Single replacements in a nanobody against a Nitrospirillum DUF2147 protein

The starting design is a 113-residue nanobody that rests all three CDRs on a largely loop-built surface of a DUF2147 domain-containing protein from Nitrospirillum. All structures and outcomes here are computed predictions, not laboratory measurements.

Target: MRRHPLPLFLPALFLLGATSAYADGQVLGRWTDNSPQRAPIGALEVTKDKITLGKVTYDVAPAGAFGTGTLYAVKGLNQKADPYGCGPTRKLTYMIIEPLPPDPSVNQEALLVIFYSGPTAPKPETIKTDFGVCGQHPFGRSK

Starting binder: EVQLVESGGGVVQPGGSLRLSCVASRITFGLGNMAWYRQTPGNQRDWLATINLFGATKYADSVKGRFTVSRDNAKNTVYLQMNSLRPEDTALYYCRDVDYDYWGQGTLVTVSS

The two are predicted to dock like this:
Amino acid sequence: MRRHPLPLFLPALFLLGATSAYADGQVLGRWTDNSPQRAPIGALEVTKDKITLGKVTYDVAPAGAFGTGTLYAVKGLNQKADPYGCGPTRKLTYMIIEPLPPDPSVNQEALLVIFYSGPTAPKPETIKTDFGVCGQHPFGRSK
Amino acid sequence: EVQLVESGGGVVQPGGSLRLSCVASRITFGLGNMAWYRQTPGNQRDWLATINLFGATKYADSVKGRFTVSRDNAKNTVYLQMNSLRPEDTALYYCRDVDYDYWGQGTLVTVSS
Repeated sequence: MRRHPLPLFLPALFLLGATSAYADGQVLGRWTDNSPQRAPIGALEVTKDKITLGKVTYDVAPAGAFGTGTLYAVKGLNQKADPYGCGPTRKLTYMIIEPLPPDPSVNQEALLVIFYSGPTAPKPETIKTDFGVCGQHPFGRSK
Repeated sequence: EVQLVESGGGVVQPGGSLRLSCVASRITFGLGNMAWYRQTPGNQRDWLATINLFGATKYADSVKGRFTVSRDNAKNTVYLQMNSLRPEDTALYYCRDVDYDYWGQGTLVTVSS
């Protein structure tokens, strides 16, 4: 946590605090699926403009904060079929990467990747009742 | 590929109740949006209810207040609780994985006096 007492006028610090949940450096790199049933899906790799899940690479652009996570607009993918996203009947339009609380039993960082097919960006306050959500995938890595 | 199997259909008197189950197997991604449909002979399948992965629901007007969809994600199972059954509820009932368009084989519900 970067906390320096600035003695003056803090509206920018207040806004900066709100955007600090958007730290894309924390989610960059390689992640694995810790579920025994889903281990064959393969690794997740996150870069600034690409998200790769197994053989599928999504071209993405960051589209702002999403609670403690990051919203990404999906611009395309490297193949016609998307076996992981929203399936063949619905277009994947956004992805969300949310950091999860650490699991104290396994000393791992964790995140959740959420797939979304709505025509407009989802919002954190309504996501649980949003029928545009078509999947979610937890991932971990050792510190 | 995902395989969906419905069960719990049968014969029931008007006003009675039944609980349908839809069990999914061969899952790699967990269940997302799941729905129940029904079909009578010679007609298209009618949508009844949808449940999202978080448990939020929506219903067709014809069943709202009488039918309840629910899910147990640990068991990869979706349920349809049907109360106050009427003869017009007689149909073959299907569950569907909405995002991947997988369908079960259906389970028959007959409501007759």

Numbering runs sequentially along each chain, not by an antibody scheme. In CDR2, T50, N52, A56 and K58 gather around target F131, with L53 and F54 against target V133. In CDR1, F29 lies on target I41, Y84 and H137, and N33 hydrogen-bonds to the backbone of target F131 and V133. CDR3 meets the target loop from G85 to R90. Each candidate is made from the template, the best design so far.

Due to V98D, the predicted interaction is reinforced. Neither valine nor aspartate holds a steady target contact at this CDR3 position, and binder N33 loses its bond to target V133, so the contacts do not explain the gain. D98 enters the template.

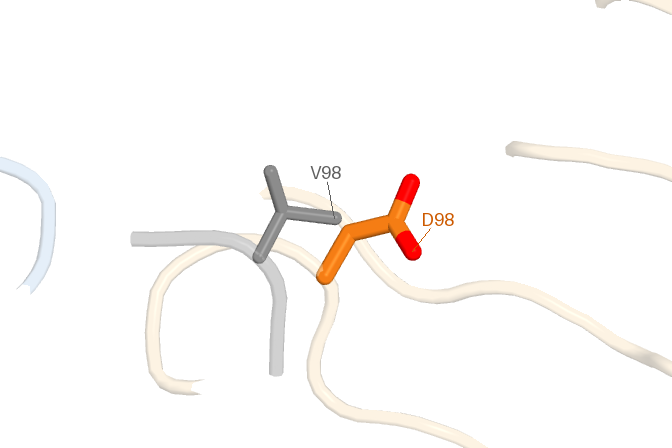
V98D, with the old side chain gray and the new one orange; target residues, blue in other close-ups, are too distant to appear. Only one of the repeated predictions is pictured each time, with dashes for its possible hydrogen bonds; the text counts only contacts that most of the models share.

If the binder undergoes F54W, its complex is expected to form far less readily than the template's. Tryptophan keeps this CDR2 position's contacts with target I127, K128 and V133 and adds I114, but the binder shifts. The larger ring probably cannot fit without disturbing the rest of the interface.

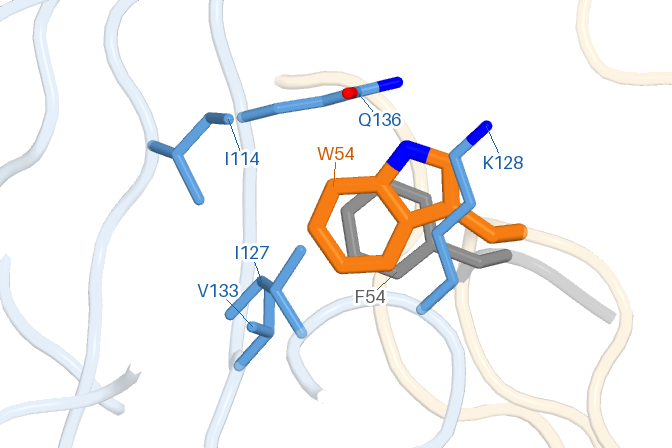
F54W among target I114, I127, K128, V133 and Q136.

In silico, D99T should leave affinity about where it is. In CDR3, the salt bridge to target R90 becomes a hydrogen bond, and threonine also touches target C86 and bonds to the C134 backbone. These contacts may offset the lost charge pairing. The template keeps D99.

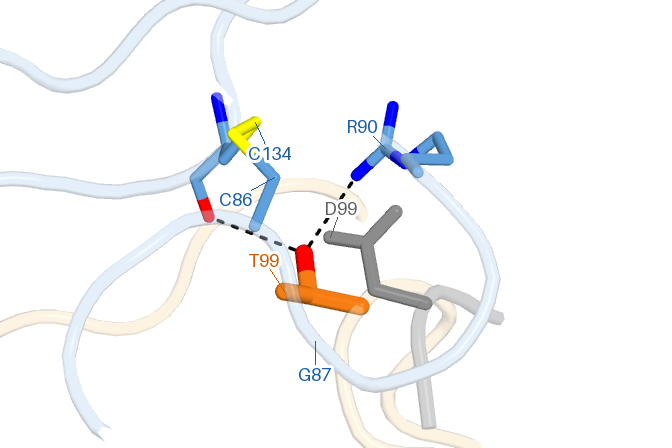
D99T beside target C86, G87, R90 and C134.

Candidate Y100L is modelled as a weaker binder than the template. The CDR3 tyrosine hydrogen-bonds to the backbone of target G85 and lies against G87, whereas leucine finds no lasting partner. This loop seems to suit a flat ring with a polar tip.

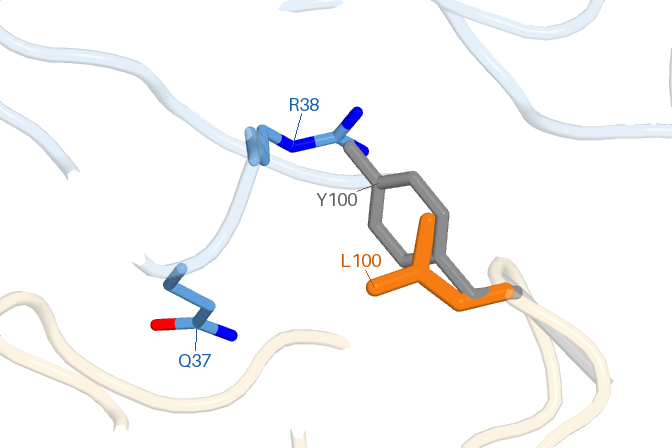
Y100L with target Q37 and R38, the old binder overlaid on the new pose.

Predicted binding by the N52Y candidate trails far behind the template's. In CDR2, asparagine bonds to the backbone of target K128 and D130 while touching F131. With tyrosine, the binder cannot be placed reliably, suggesting that a bulky ring cannot stand in for the compact amide.

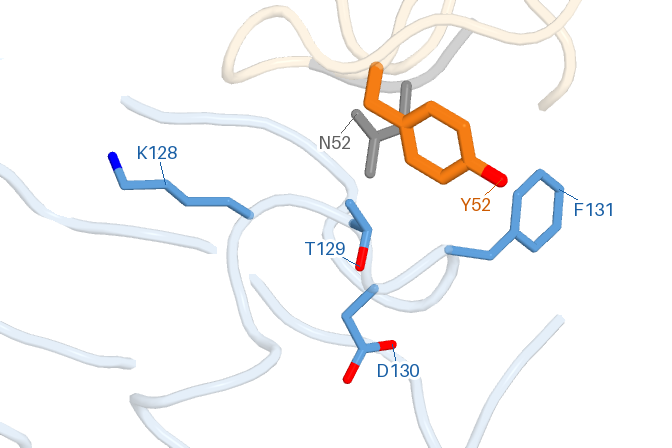
N52Y beside target K128, T129, D130 and F131.

For the N52F candidate, computed affinity falls steeply relative to the template. Again no dependable arrangement emerges. Phenylalanine's side chain cannot make asparagine's hydrogen bonds, and like tyrosine it may crowd the target loop.

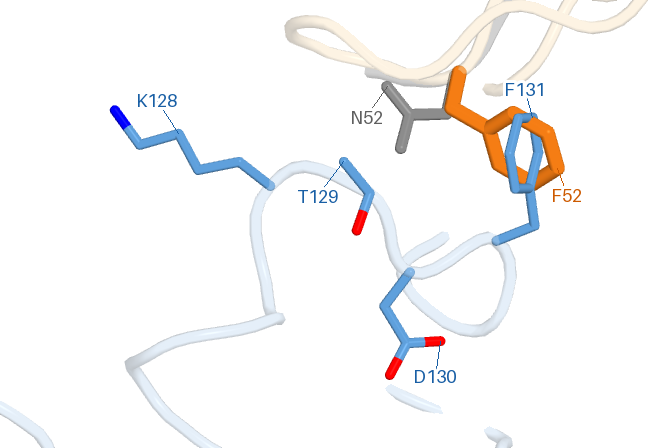
N52F overlaid on the earlier design's pose, with target K128, T129, D130 and F131.

Due to I51H, the modelled interaction is severely undermined. Either residue only grazes target F131 from this CDR2 position. However, binder N33 trades its bond to target F131 for one to V133, binder N52 releases target D130, and binder F29 leaves target F115. Isoleucine may matter mainly by supporting the binder's own loops.

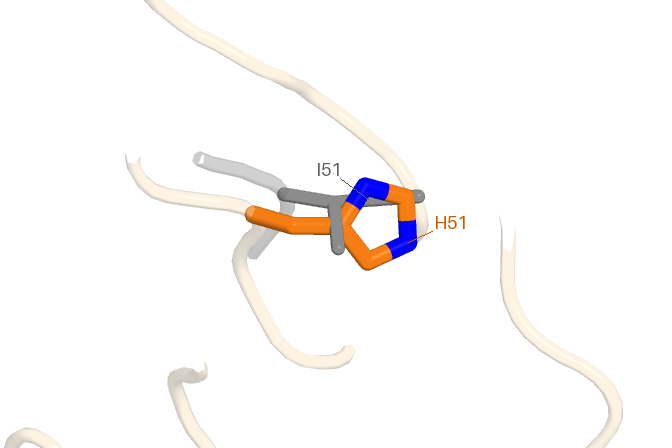
I51H, with no target residue near enough to draw.

If the binder undergoes L53D, its complex is predicted to form less readily. The CDR2 leucine covers target V133, G135 and Q136, while aspartate engages only Q136, though with a hydrogen bond. That bond and new contacts elsewhere apparently do not repay the lost nonpolar packing.

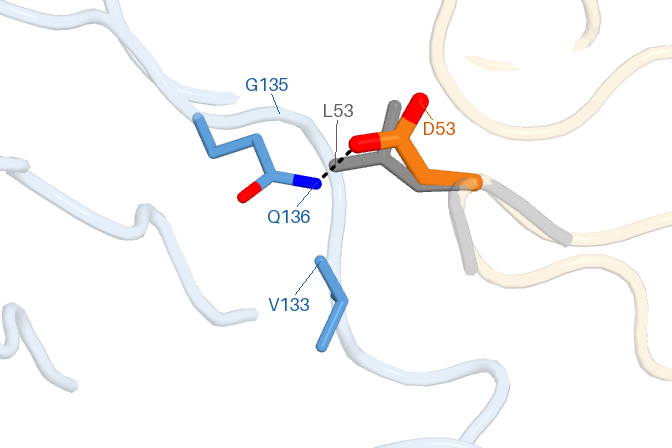
L53D beside target V133, G135 and Q136.

In silico, K58F should lower affinity sharply. This CDR2 lysine rests against target F131, presumably through its flexible hydrocarbon stem. Phenylalanine leaves the binder's placement uncertain, perhaps because a rigid ring cannot follow the same path.

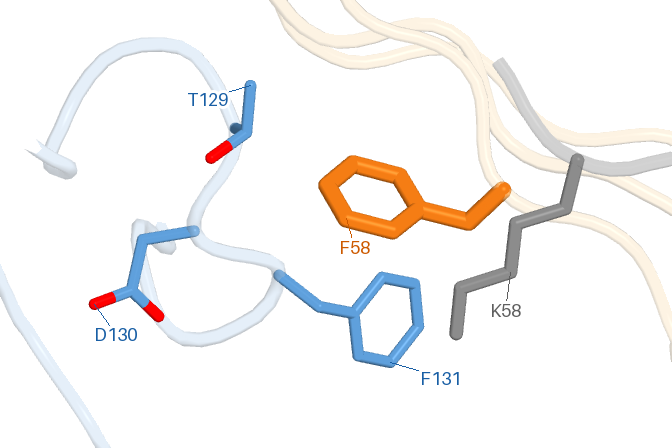
K58F near target T129, D130 and F131.

Candidate G32A is predicted to be an improved binder. Glycine in CDR1 scarcely reaches target C134, whereas alanine settles against it. Binder N33 regains its bond to target V133, although binder F29 loses target F115. The methyl group plausibly fills a small gap and steadies the loop. A32 joins D98 in the template.

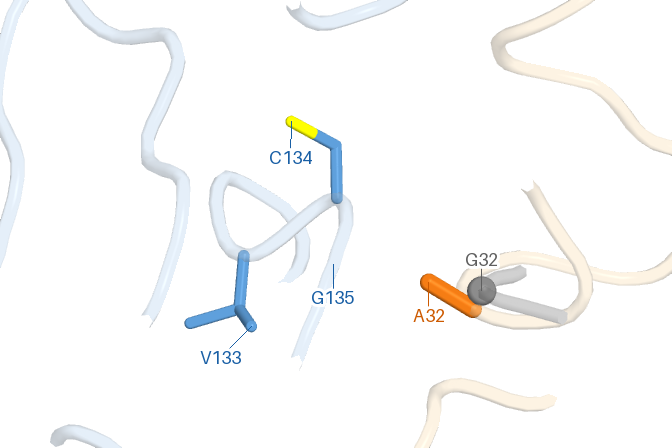
G32A beside target V133, C134 and G135.

Computed binding by the I51P candidate lags far behind the new template's. Isoleucine has only a glancing contact with target F131, yet proline leaves no trustworthy complex. Proline restricts the backbone and removes its amide hydrogen, so this result, like the histidine one, points to a structural role for I51.

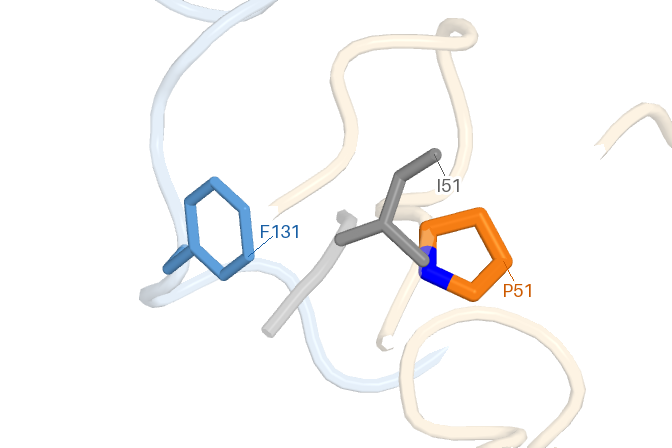
I51P with target F131.

For the D99F candidate, predicted affinity rises above the template's. Aspartate pairs with target R90 and touches C134, while phenylalanine spreads across target C86, R90, G132, V133 and C134. CDR1 also gains packing, although hydrogen bonds from binder N33 to target V133 and binder Y100 to target G85 disappear. Together with the threonine result, this suggests that the charge is dispensable and broad packing is worth more. F99 is carried forward.

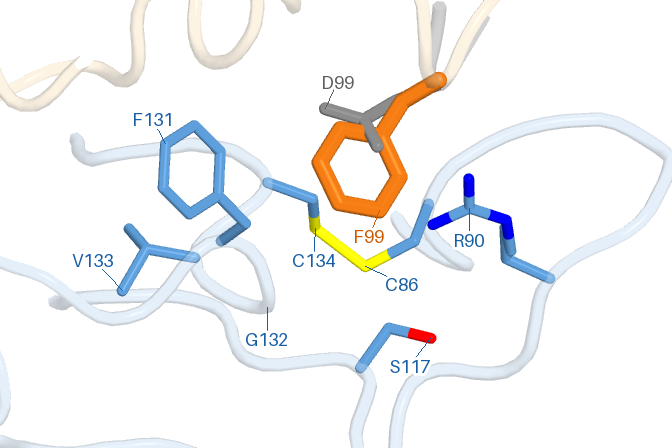
D99F among target C86, R90, G132, V133 and C134.

Due to F29I, the computed interaction is greatly weakened. The CDR1 phenylalanine spans target I41, Y84, F115 and G135, but isoleucine holds none of them steadily. The binder shifts, and its I27 and T28 lose their hold around target R38 and A39. The ring likely anchors CDR1 in a hydrophobic patch that a shorter, branched side chain cannot fill.

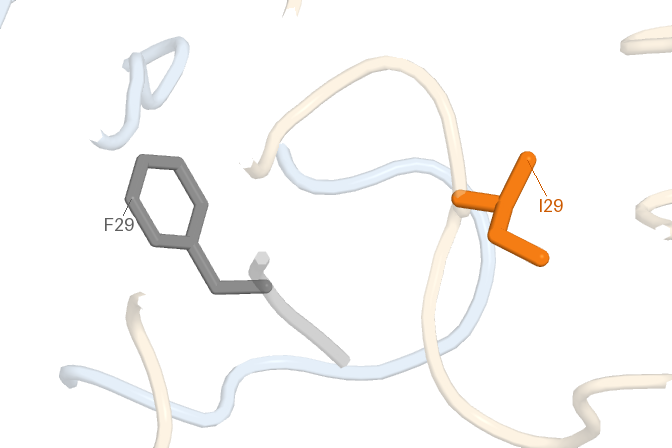
F29I, the old binder overlaid on the new pose, with no target residue close enough to show.

If the binder undergoes N33H, its complex is expected to form much less readily. Histidine in CDR1 leans on target F131 instead of bonding to its backbone. Binder F29 also loses target G135, and binder F99 loses target G132 and V133, as though the larger residue props the surfaces apart.

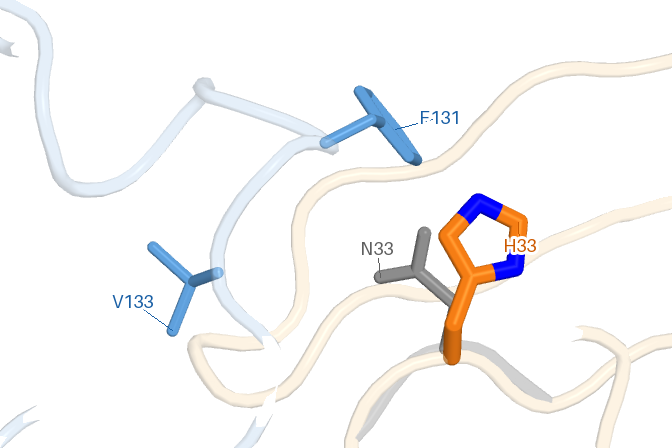
N33H beside target F131 and V133.

In silico, A56R should cut affinity heavily. Both residues contact target T129 and F131 from CDR2, so the local contacts offer no explanation. Binder T28, F29 and F99 each lose some packing, which may mean that accommodating arginine loosens the other loops.

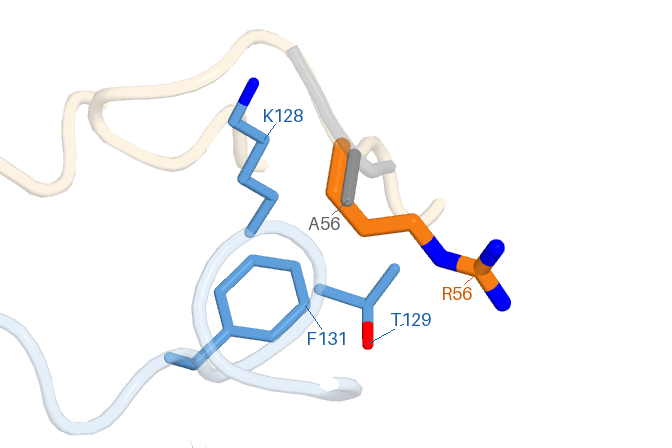
A56R near target K128, T129 and F131.

Candidate L53R is modelled as a badly compromised binder relative to the template. Leucine now rests on target Q136, and arginine yields no reliable placement. Since aspartate also fares worse, this position appears to prefer a nonpolar side chain to either charge.

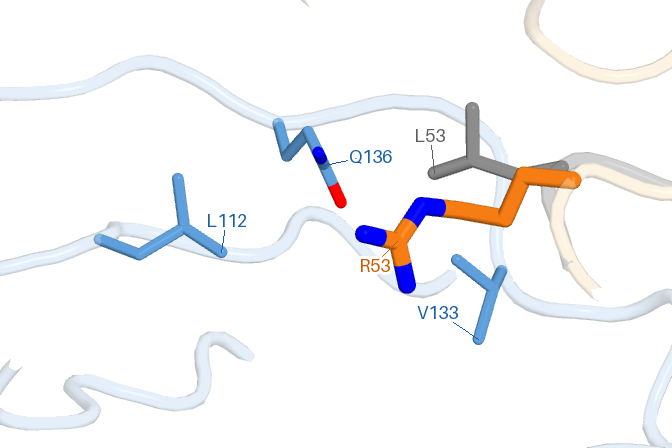
L53R with target L112, V133 and Q136.

The best design is G32A+V98D+D99F, predicted to bind far better than the start and with a confidently modelled interface. In it, binder D98 forms a salt bridge with target R90, the partner once held by binder D99.

Final binder: EVQLVESGGGVVQPGGSLRLSCVASRITFGLANMAWYRQTPGNQRDWLATINLFGATKYADSVKGRFTVSRDNAKNTVYLQMNSLRPEDTALYYCRDDFYDYWGQGTLVTVSS

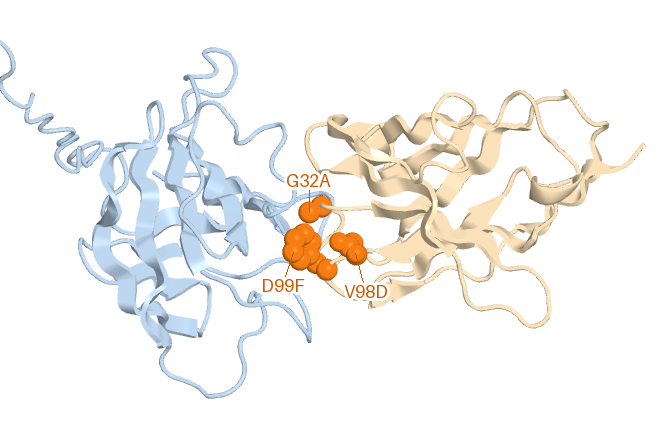
The final complex, with the target pale blue, the binder pale orange and the side chains that differ from the start as orange spheres.

The predictions favor a binder that surrounds target F131 closely and hydrogen-bonds to the nearby backbone through the compact amides N33 and N52. Binder T50, a small A56 and a flexible K58 complete that enclosure, probably supported by I51. They also favor phenylalanine at binder positions 29, 54 and 99 for broad packing, leucine at 53, alanine at 32 against target C134, aspartate at 98, and tyrosine at 100 along the target loop at C86 and G87. They disfavor added bulk at binder positions 33, 52, 54, 56 and 58, charge at 53, histidine or proline at 51, and aliphatic substitutes for the rings at 29 and 100.